Minibinder design against a bacterial DUF302 domain-containing protein

Target, a bacterial DUF302 domain-containing protein: MDQMFFESRSRYGFEETVSRLSEIIPEGGWKVIHIHDLQETMRKNGKEVNPVKVIELCKPDYAYRLLSEDTLRIYSNMMPCRISVYEKEDGKTYVSRLNSAMLSSMIGGVVEDVMSQAYRDAESFIFYLIG

Starting minibinder: GLIERLLKRIKRYAEKYMEKNGPDADIIVLVNLVNSRADRYLDGEATPEEAIEILEKFKKQYKDEDLIKDINKVIEYLKKQ

Predicted complex (target, then binder):
């Protein structure tokens, strides 16, 4: 059984990792839909955490293949793709993401095809940030 | 450390592989998995066996003799942990 989530250490600090991903994603033909600042969300609720942001990213052509079909729209809950960036107490920055290829394989068909392609694209954005 | 040096070696191998063969999602995904598992091992969050497993998978798919030798060295190190 593969892991449900993958975590990799970034070569860069927190802010630089987020900034680089924000540039890489559009260069790869995807869109950055939104960036959630969860540290700020926690601070507004009286809680202190280390920096953590969640980047929402989408490739409209992939999304359309699922969203244009009534029977497939239930799977919009797995959309958009997300890459989390955060610091740990060691002062280093990490990226994590869902093993969406594994999850979509449980559904099969066009959902598996689309989500596997999306997963592979997202991994290519991460590749040059880690190691 | 030994593991970190191997990770850099694997990344360079993948980059050169893609320079020769063009973009390749399979090697990207597998290299990212190797890095992820190795990082977790170094952080105390994965076992030596889990790290060995992904390295063995890499060796089955990419047959560079010199890289395999370096991978085997790390696998032997991990078996003693």
């Amino acid at each position: 059984m593969d892991q449900m989530f993958f975590e990799s250490r970034s070569r860069y600090g927190f802010e630089e990792t987020v900034s680089r991903l924000s540039e890489i994603i559009p260069e790869g033909g995807w869109k950055v839909i939104h960036i959630h600042d969860l540290q700020e969300t926690m601070r507004k609720n009286g809680k202190e955490v280390n920096p953590v942001k969640v980047i929402e990213l989408c490739k409209p052509d992939y999304a359309y293949r699922l969203l244009s079909e009534d029977t497939l729209r239930i799977y919009s809950n797995m959309m958009p793709c997300r890459i989390s960036v955060y610091e740990k107490e060691d002062g280093k920055t990490y990226v994590s993401r869902l093993n969406s290829a594994m999850l979509s394989s449980m559904i099969g068909g066009v959902v598996e095809d689309v989500m596997s392609q999306a997963y592979r694209d997202a991994e290519s954005f991460i590749f040059y940030l880690i190691g | 450390g030994l593991i970190e040096r191997l990770l850099k070696r694997i990344k360079r191998y993948a980059e050169k592989y893609m320079e020769k063969n063009g973009p390749d999602a399979d090697i990207i995904v597998l290299v990212n998995l190797v890095n992820s598992r190795a990082d977790r091992y170094l952080d105390g969050e994965a076992t030596p066996e889990e790290a060995i497993e992904i390295l063995e998978k890499f060796k089955k798919q990419y047959k560079d003799e010199d890289l395999i030798k370096d991978i085997n060295k790390v696998i032997e190190y991990l078996k003693k942990q």

All structures and effects on binding here are a model's predictions, presumably sensible but not measured.

The first candidate makes N32P and R40Q in helix 2 of the starting binder, the initial reference. Asn32 hydrogen bonds to the side chain and backbone of target Glu123 and touches target Phe127 and Ile130, while Arg40 only grazes target Gln3. The candidate scores far below the reference and cannot be placed reliably on the target. Proline probably distorts the helix as well as removing the hydrogen bonds, though R40Q may contribute.

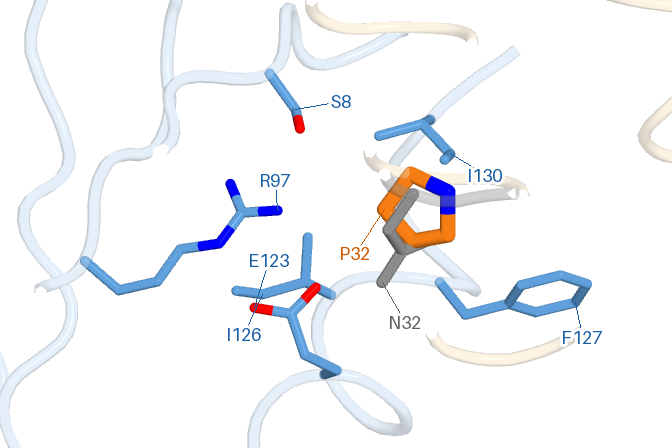
N32P, with the old side chain in gray, the new one in orange and target residues, including Glu123, Phe127 and Ile130, in blue. Each close-up shows one of several predicted models, with close polar atoms joined by dashes; the text counts only contacts that most of the models share.

D26Y, N32Y, L33G and D39E also lie in helix 2. Besides Asn32, they replace Asp26, which forms a salt bridge with target Arg120, Leu33, which rests against target Phe6, and Asp39, which hydrogen bonds to the backbone of target Arg9. The set is predicted to weaken binding greatly, and no dependable complex emerges. Losing a charge pair, an amide and a hydrophobic contact together may be too much.

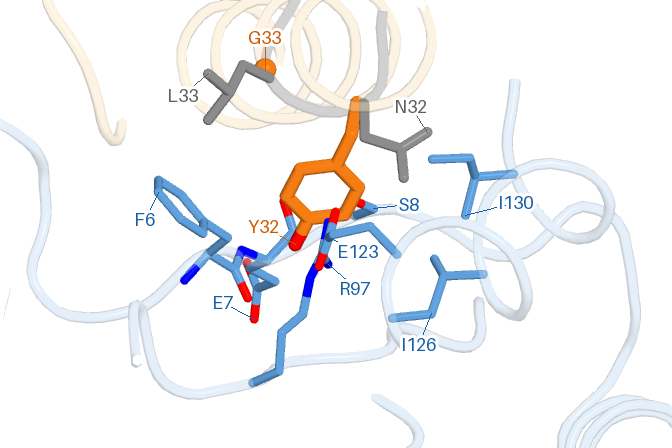
N32Y and L33G near target Phe6, Glu123 and Ile130.

K11W, I28W, N32W and N35F introduce aromatic rings. Binder Lys11, in helix 1, hydrogen bonds to the target backbone at Phe127 and Ile130. Binder Ile28 lies against target Glu123, Ser124 and Phe127, Asn32 bonds to target Glu123, and Asn35 touches target Ile130. This candidate ranks far lower, with its position on the target uncertain. The rings may overcrowd the interface, but no single one can be blamed.

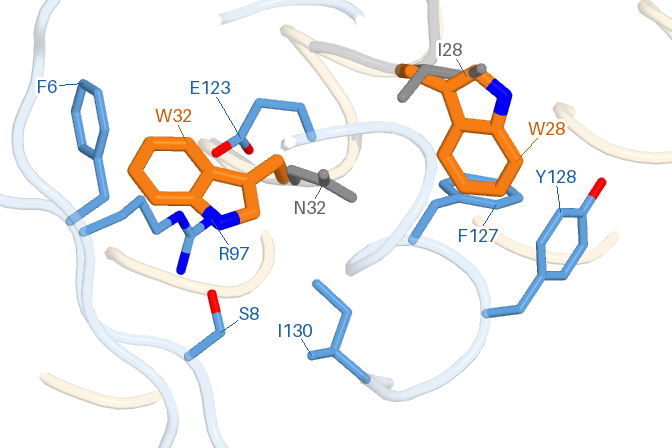
N32W and I28W with target Glu123, Phe127 and Tyr128.

N32H and L33V change the binder's contacts with target Glu123 and Phe6, respectively. The pair is predicted to be strongly deleterious and yields no reliable binding mode. Histidine can form hydrogen bonds, but perhaps not with asparagine's geometry, and valine is shorter than leucine and less suited to a helix.

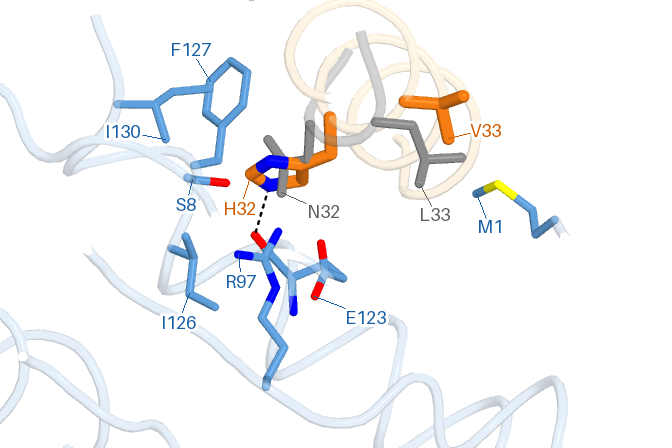
N32H and L33V with target Arg97, Glu123 and Phe127.

D43E lengthens an acidic side chain in helix 2 that sits near the similarly charged target Glu7 and Asp90. It is predicted to be neutral and is not kept. Binder Glu43 gains a salt bridge to target Lys88 and both touches and hydrogen bonds to target Tyr94. It remains near both acids, which may offset those gains.

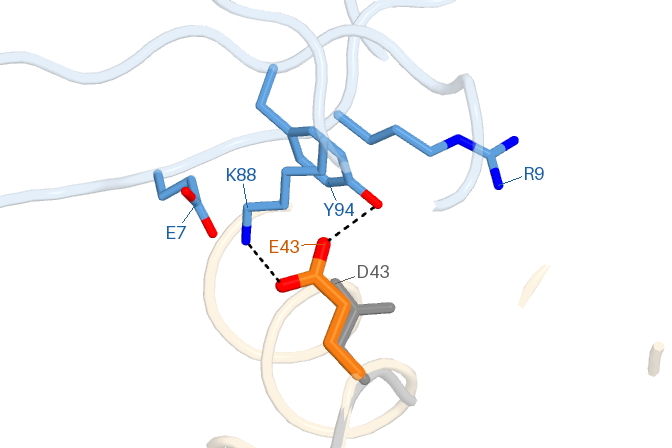
D43E with target Glu7, Lys88 and Tyr94.

N32K alone replaces the amide that bonds to target Glu123. It is expected to hurt badly, and the binder has no well-defined placement. Although lysine complements glutamate in charge, the site appears to need a short side chain with particular hydrogen bonding geometry. Losing Asn32 could thus suffice to explain the earlier large drops.

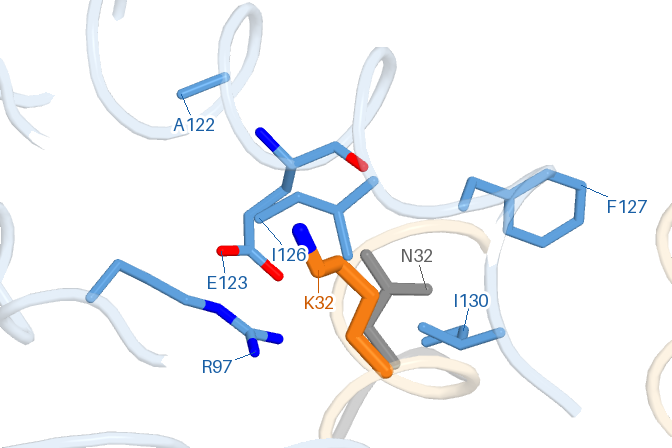
N32K among target Arg97, Glu123 and Ile126.

N35F and E45K change binder Asn35, which touches target Ile130, and Glu45, a binder loop residue near the negative charge of target Glu7. The candidate scores far above the reference and replaces it. Phe35 lies against target Ile130 and Gly131, while Lys45 is near another like charge, target Lys88. Binder Lys11 gains contact with target Ile130, and binder Asp43 is no longer close to target Glu7. Asn32 keeps its hydrogen bonds but stops touching target Phe127 and Ile130. Better hydrophobic coverage and less repulsion between acids are both plausible causes.

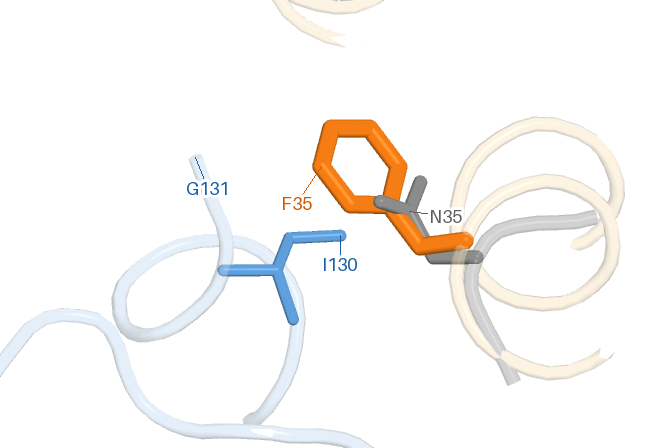
N35F beside target Ile130 and Gly131.

M18A, A25E, D26W and V29H alter residues facing the target's helix. Binder Met18 touches target Phe127, Ala25 and Asp26 meet target Arg120, the latter through a salt bridge, and Val29 touches target Glu123. The combination ranks far lower and gives no trustworthy complex. Uncovering the phenylalanine, removing the aspartate and adding bulk could each be responsible.

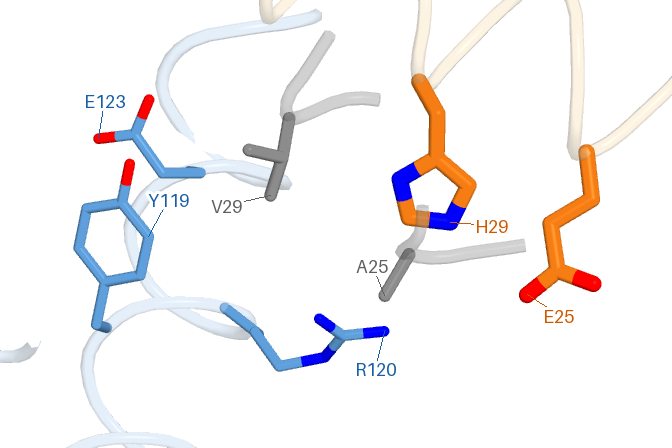
V29H and A25E with target Tyr119, Arg120 and Glu123.

Another candidate combines E15K, I28V, F35K and K45Y. Binder Glu15 and Ile28 both contact target Phe127, Phe35 covers target Ile130 and Gly131, and Lys45 is near target Lys88. Binding is predicted to weaken sharply, with the docking left unresolved. Reduced nonpolar contact at binder positions 28 and 35 is one likely cause.

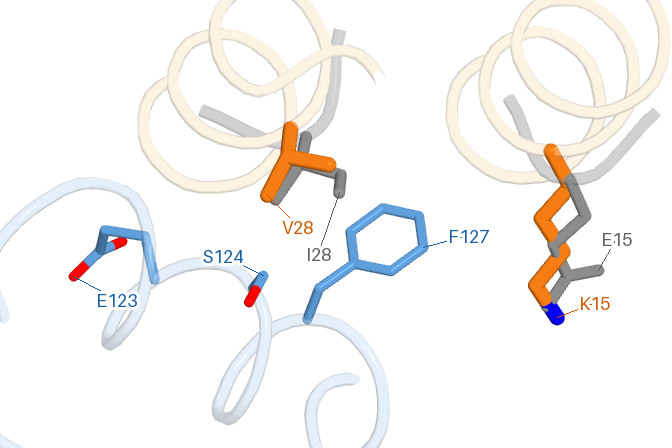
I28V and E15K with target Glu123, Ser124 and Phe127.

A25S adds a hydroxyl to a small helix 2 residue that touches target Arg120. It is predicted to be beneficial and joins the reference. Ser25 keeps the contact and adds a hydrogen bond to the arginine, probably helping because it supplies a polar partner with little extra bulk.

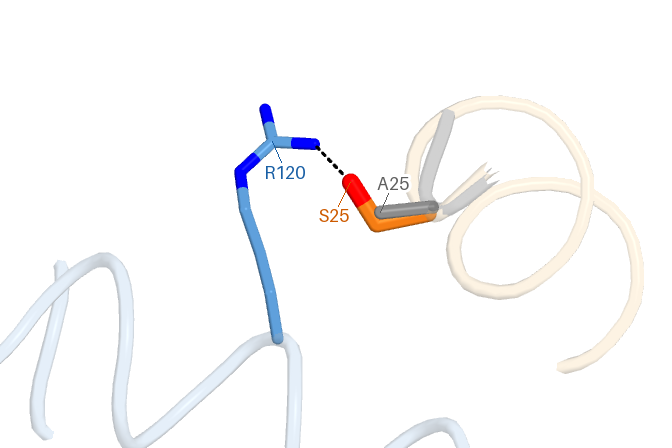
A25S beside target Arg120.

D39E is next paired with Y77W. In the current reference, binder Asp39 forms a salt bridge with target Arg9, and Tyr77, in binder helix 4, has no consistent target contact. The candidate ranks about level and is set aside. Glu39 instead touches target Arg9 and hydrogen bonds to its backbone, apparently an even trade, while Trp77 gains no lasting contact.

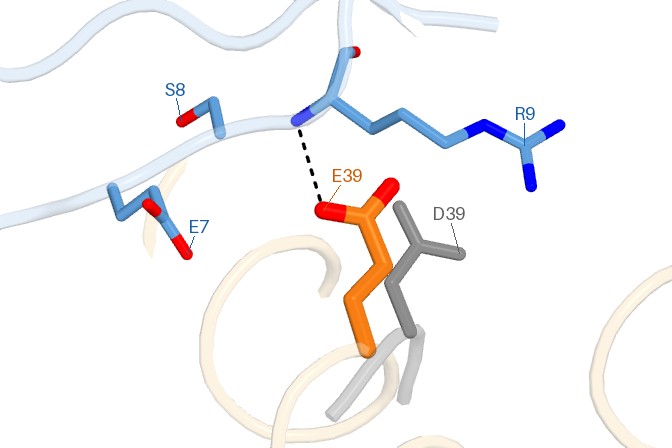
D39E with target Glu7, Ser8 and Arg9.

D39E on its own changes only the salt bridge partner of target Arg9. It scores about the same as the reference, which stays. A backbone hydrogen bond again replaces the salt bridge, suggesting that either acid serves here.

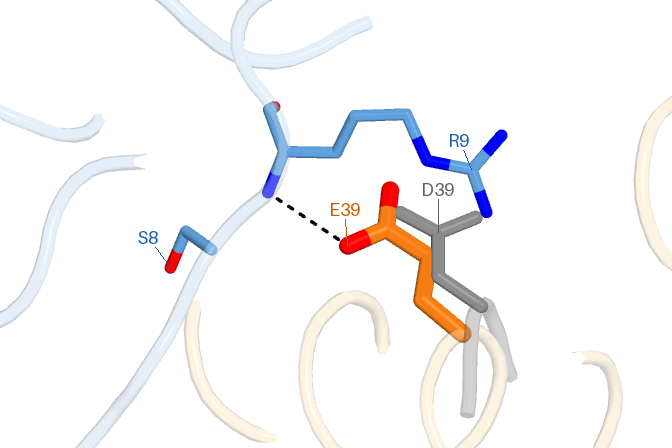
D39E with target Ser8 and Arg9.

K11D and K45L remove two binder lysines that sit near positive charges, target Arg11 and Lys88 respectively. Lys11 also touches target Phe127 and Ile130 and bonds to their backbone. The pair is expected to hurt greatly, and no convincing complex is found. Aspartate cannot donate hydrogen bonds to backbone carbonyls, which probably outweighs any relief from repulsion, although K45L may share the blame.

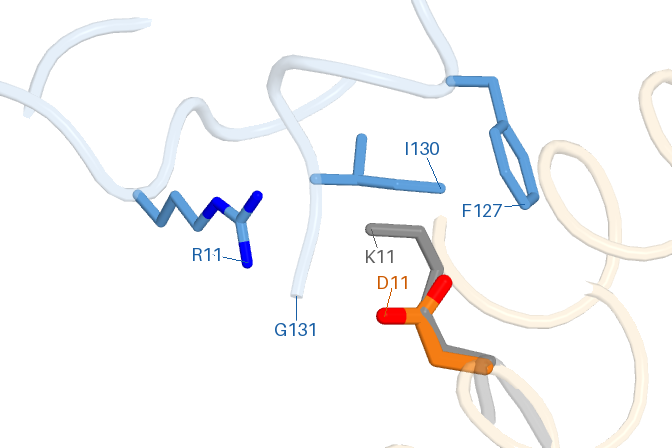
K11D with target Arg11, Phe127 and Ile130.

I27L changes a helix 2 residue with no regular contact with the target. It ranks lower and is dropped. Leu27 makes no regular contact either, but binder Asp39 loses its salt bridge to target Arg9. Since D39E gives up that bridge without penalty, the contacts do not readily explain the result.

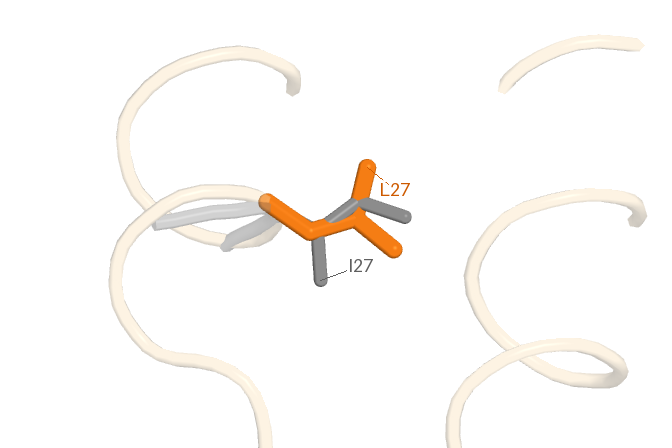
I27L, with no target residue near enough to draw.

I28M puts a flexible side chain where isoleucine meets target Glu123, Ser124 and Phe127. The mutation is predicted to be neutral and is not adopted. Met28 retains the latter two contacts, binder Asn32 again touches target Phe127 and Ile130, and binder Lys11 loses its packing against target Ile130. The site seems to accommodate another hydrophobic residue of similar size.

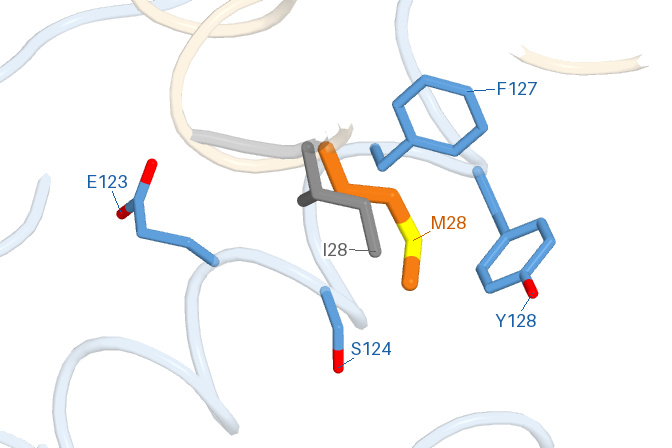
I28M with target Glu123, Ser124 and Phe127.

I27L and D39E return alongside E50F and K57E, both in helix 3. Of the old residues, only Asp39 consistently engages the target, through its salt bridge to target Arg9. The candidate is predicted to strengthen binding and becomes the reference with all four mutations. Phe50 now reaches target Gln3, and Glu39 lies against target Arg9 and bonds to its backbone, while Leu27 and Glu57 make no persistent contact. Because I27L alone scores lower and D39E alone is neutral, the new ring is a plausible source of the gain, but K57E or a combined effect cannot be excluded.

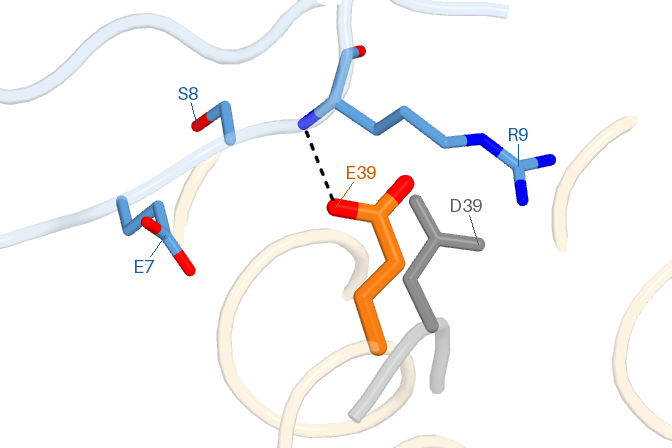
D39E beside target Glu7, Ser8 and Arg9.

F35Y, R37F, R40L and F50E are made together. Binder Phe35 covers target Ile130 and Gly131, Arg37 and Arg40 only brush target Gln3, and Phe50 rests on that glutamine. The candidate scores below the reference and is not kept. Tyr35 preserves both contacts, Phe37 meets target Met1 and Gln3, and Leu40 and Glu50 make only glancing contact. Losing Phe50 would fit the previous result, though the added hydroxyl or the missing arginines may also matter.

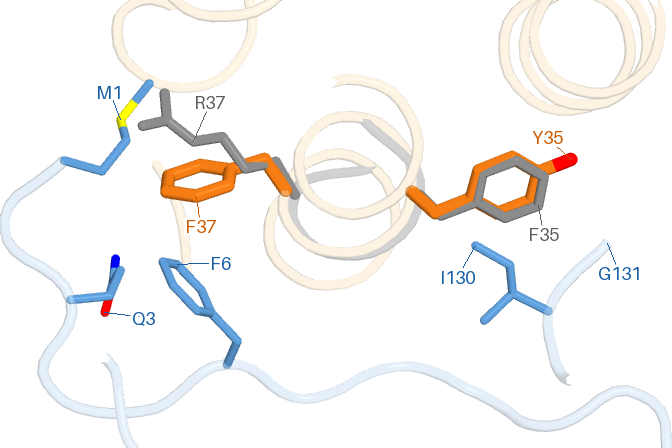
F35Y and R37F with target Met1, Gln3, Ile130 and Gly131.

The best design carries A25S, I27L, N35F, D39E, E45K, E50F and K57E. It ranks far higher than the start, and its interface is predicted with confidence.

Final minibinder: GLIERLLKRIKRYAEKYMEKNGPDSDLIVLVNLVFSRAERYLDGKATPEFAIEILEEFKKQYKDEDLIKDINKVIEYLKKQ

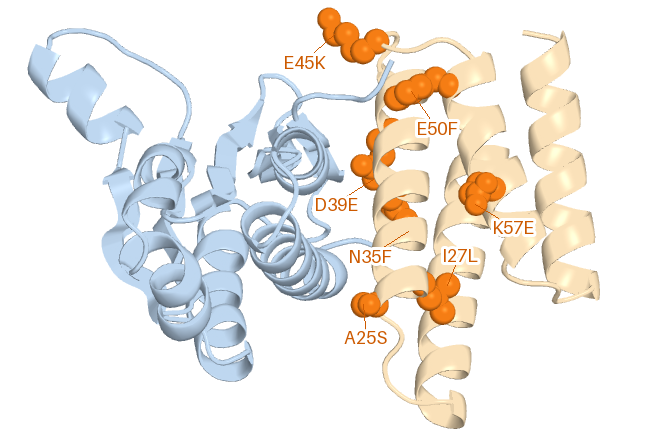
The final complex, with the target in pale blue, the binder in pale orange and side chains that differ from the start as orange spheres.

The predictions favor a binder that surrounds target Phe127, here using binder Lys11, Ala14, Glu15, Met18, Ile28 and Val31, and that places compact polar groups along the same target helix. The clearest preference is for binder Asn32 opposite target Glu123. Binder Ser25 and Asp26 suit target Arg120, and binder Lys11 appears useful as a donor to the target backbone despite a nearby positive charge. Position 28 accepts isoleucine or methionine.

Around this core, the favored design has binder Phe35 over target Ile130 and Gly131 and binder Phe50 against target Gln3, although each arrives with other mutations. Along the target's strand, binder Leu33 meets target Phe6, Ser36 bonds to the backbone of target Glu7, and either acid at position 39 serves target Arg9. The predictions argue against replacing Asn32 and, less directly, against reversing the charge at position 11, crowding the core with large rings or trimming its hydrophobic side chains. Extra contacts alone, as with D43E, do not ensure stronger predicted binding.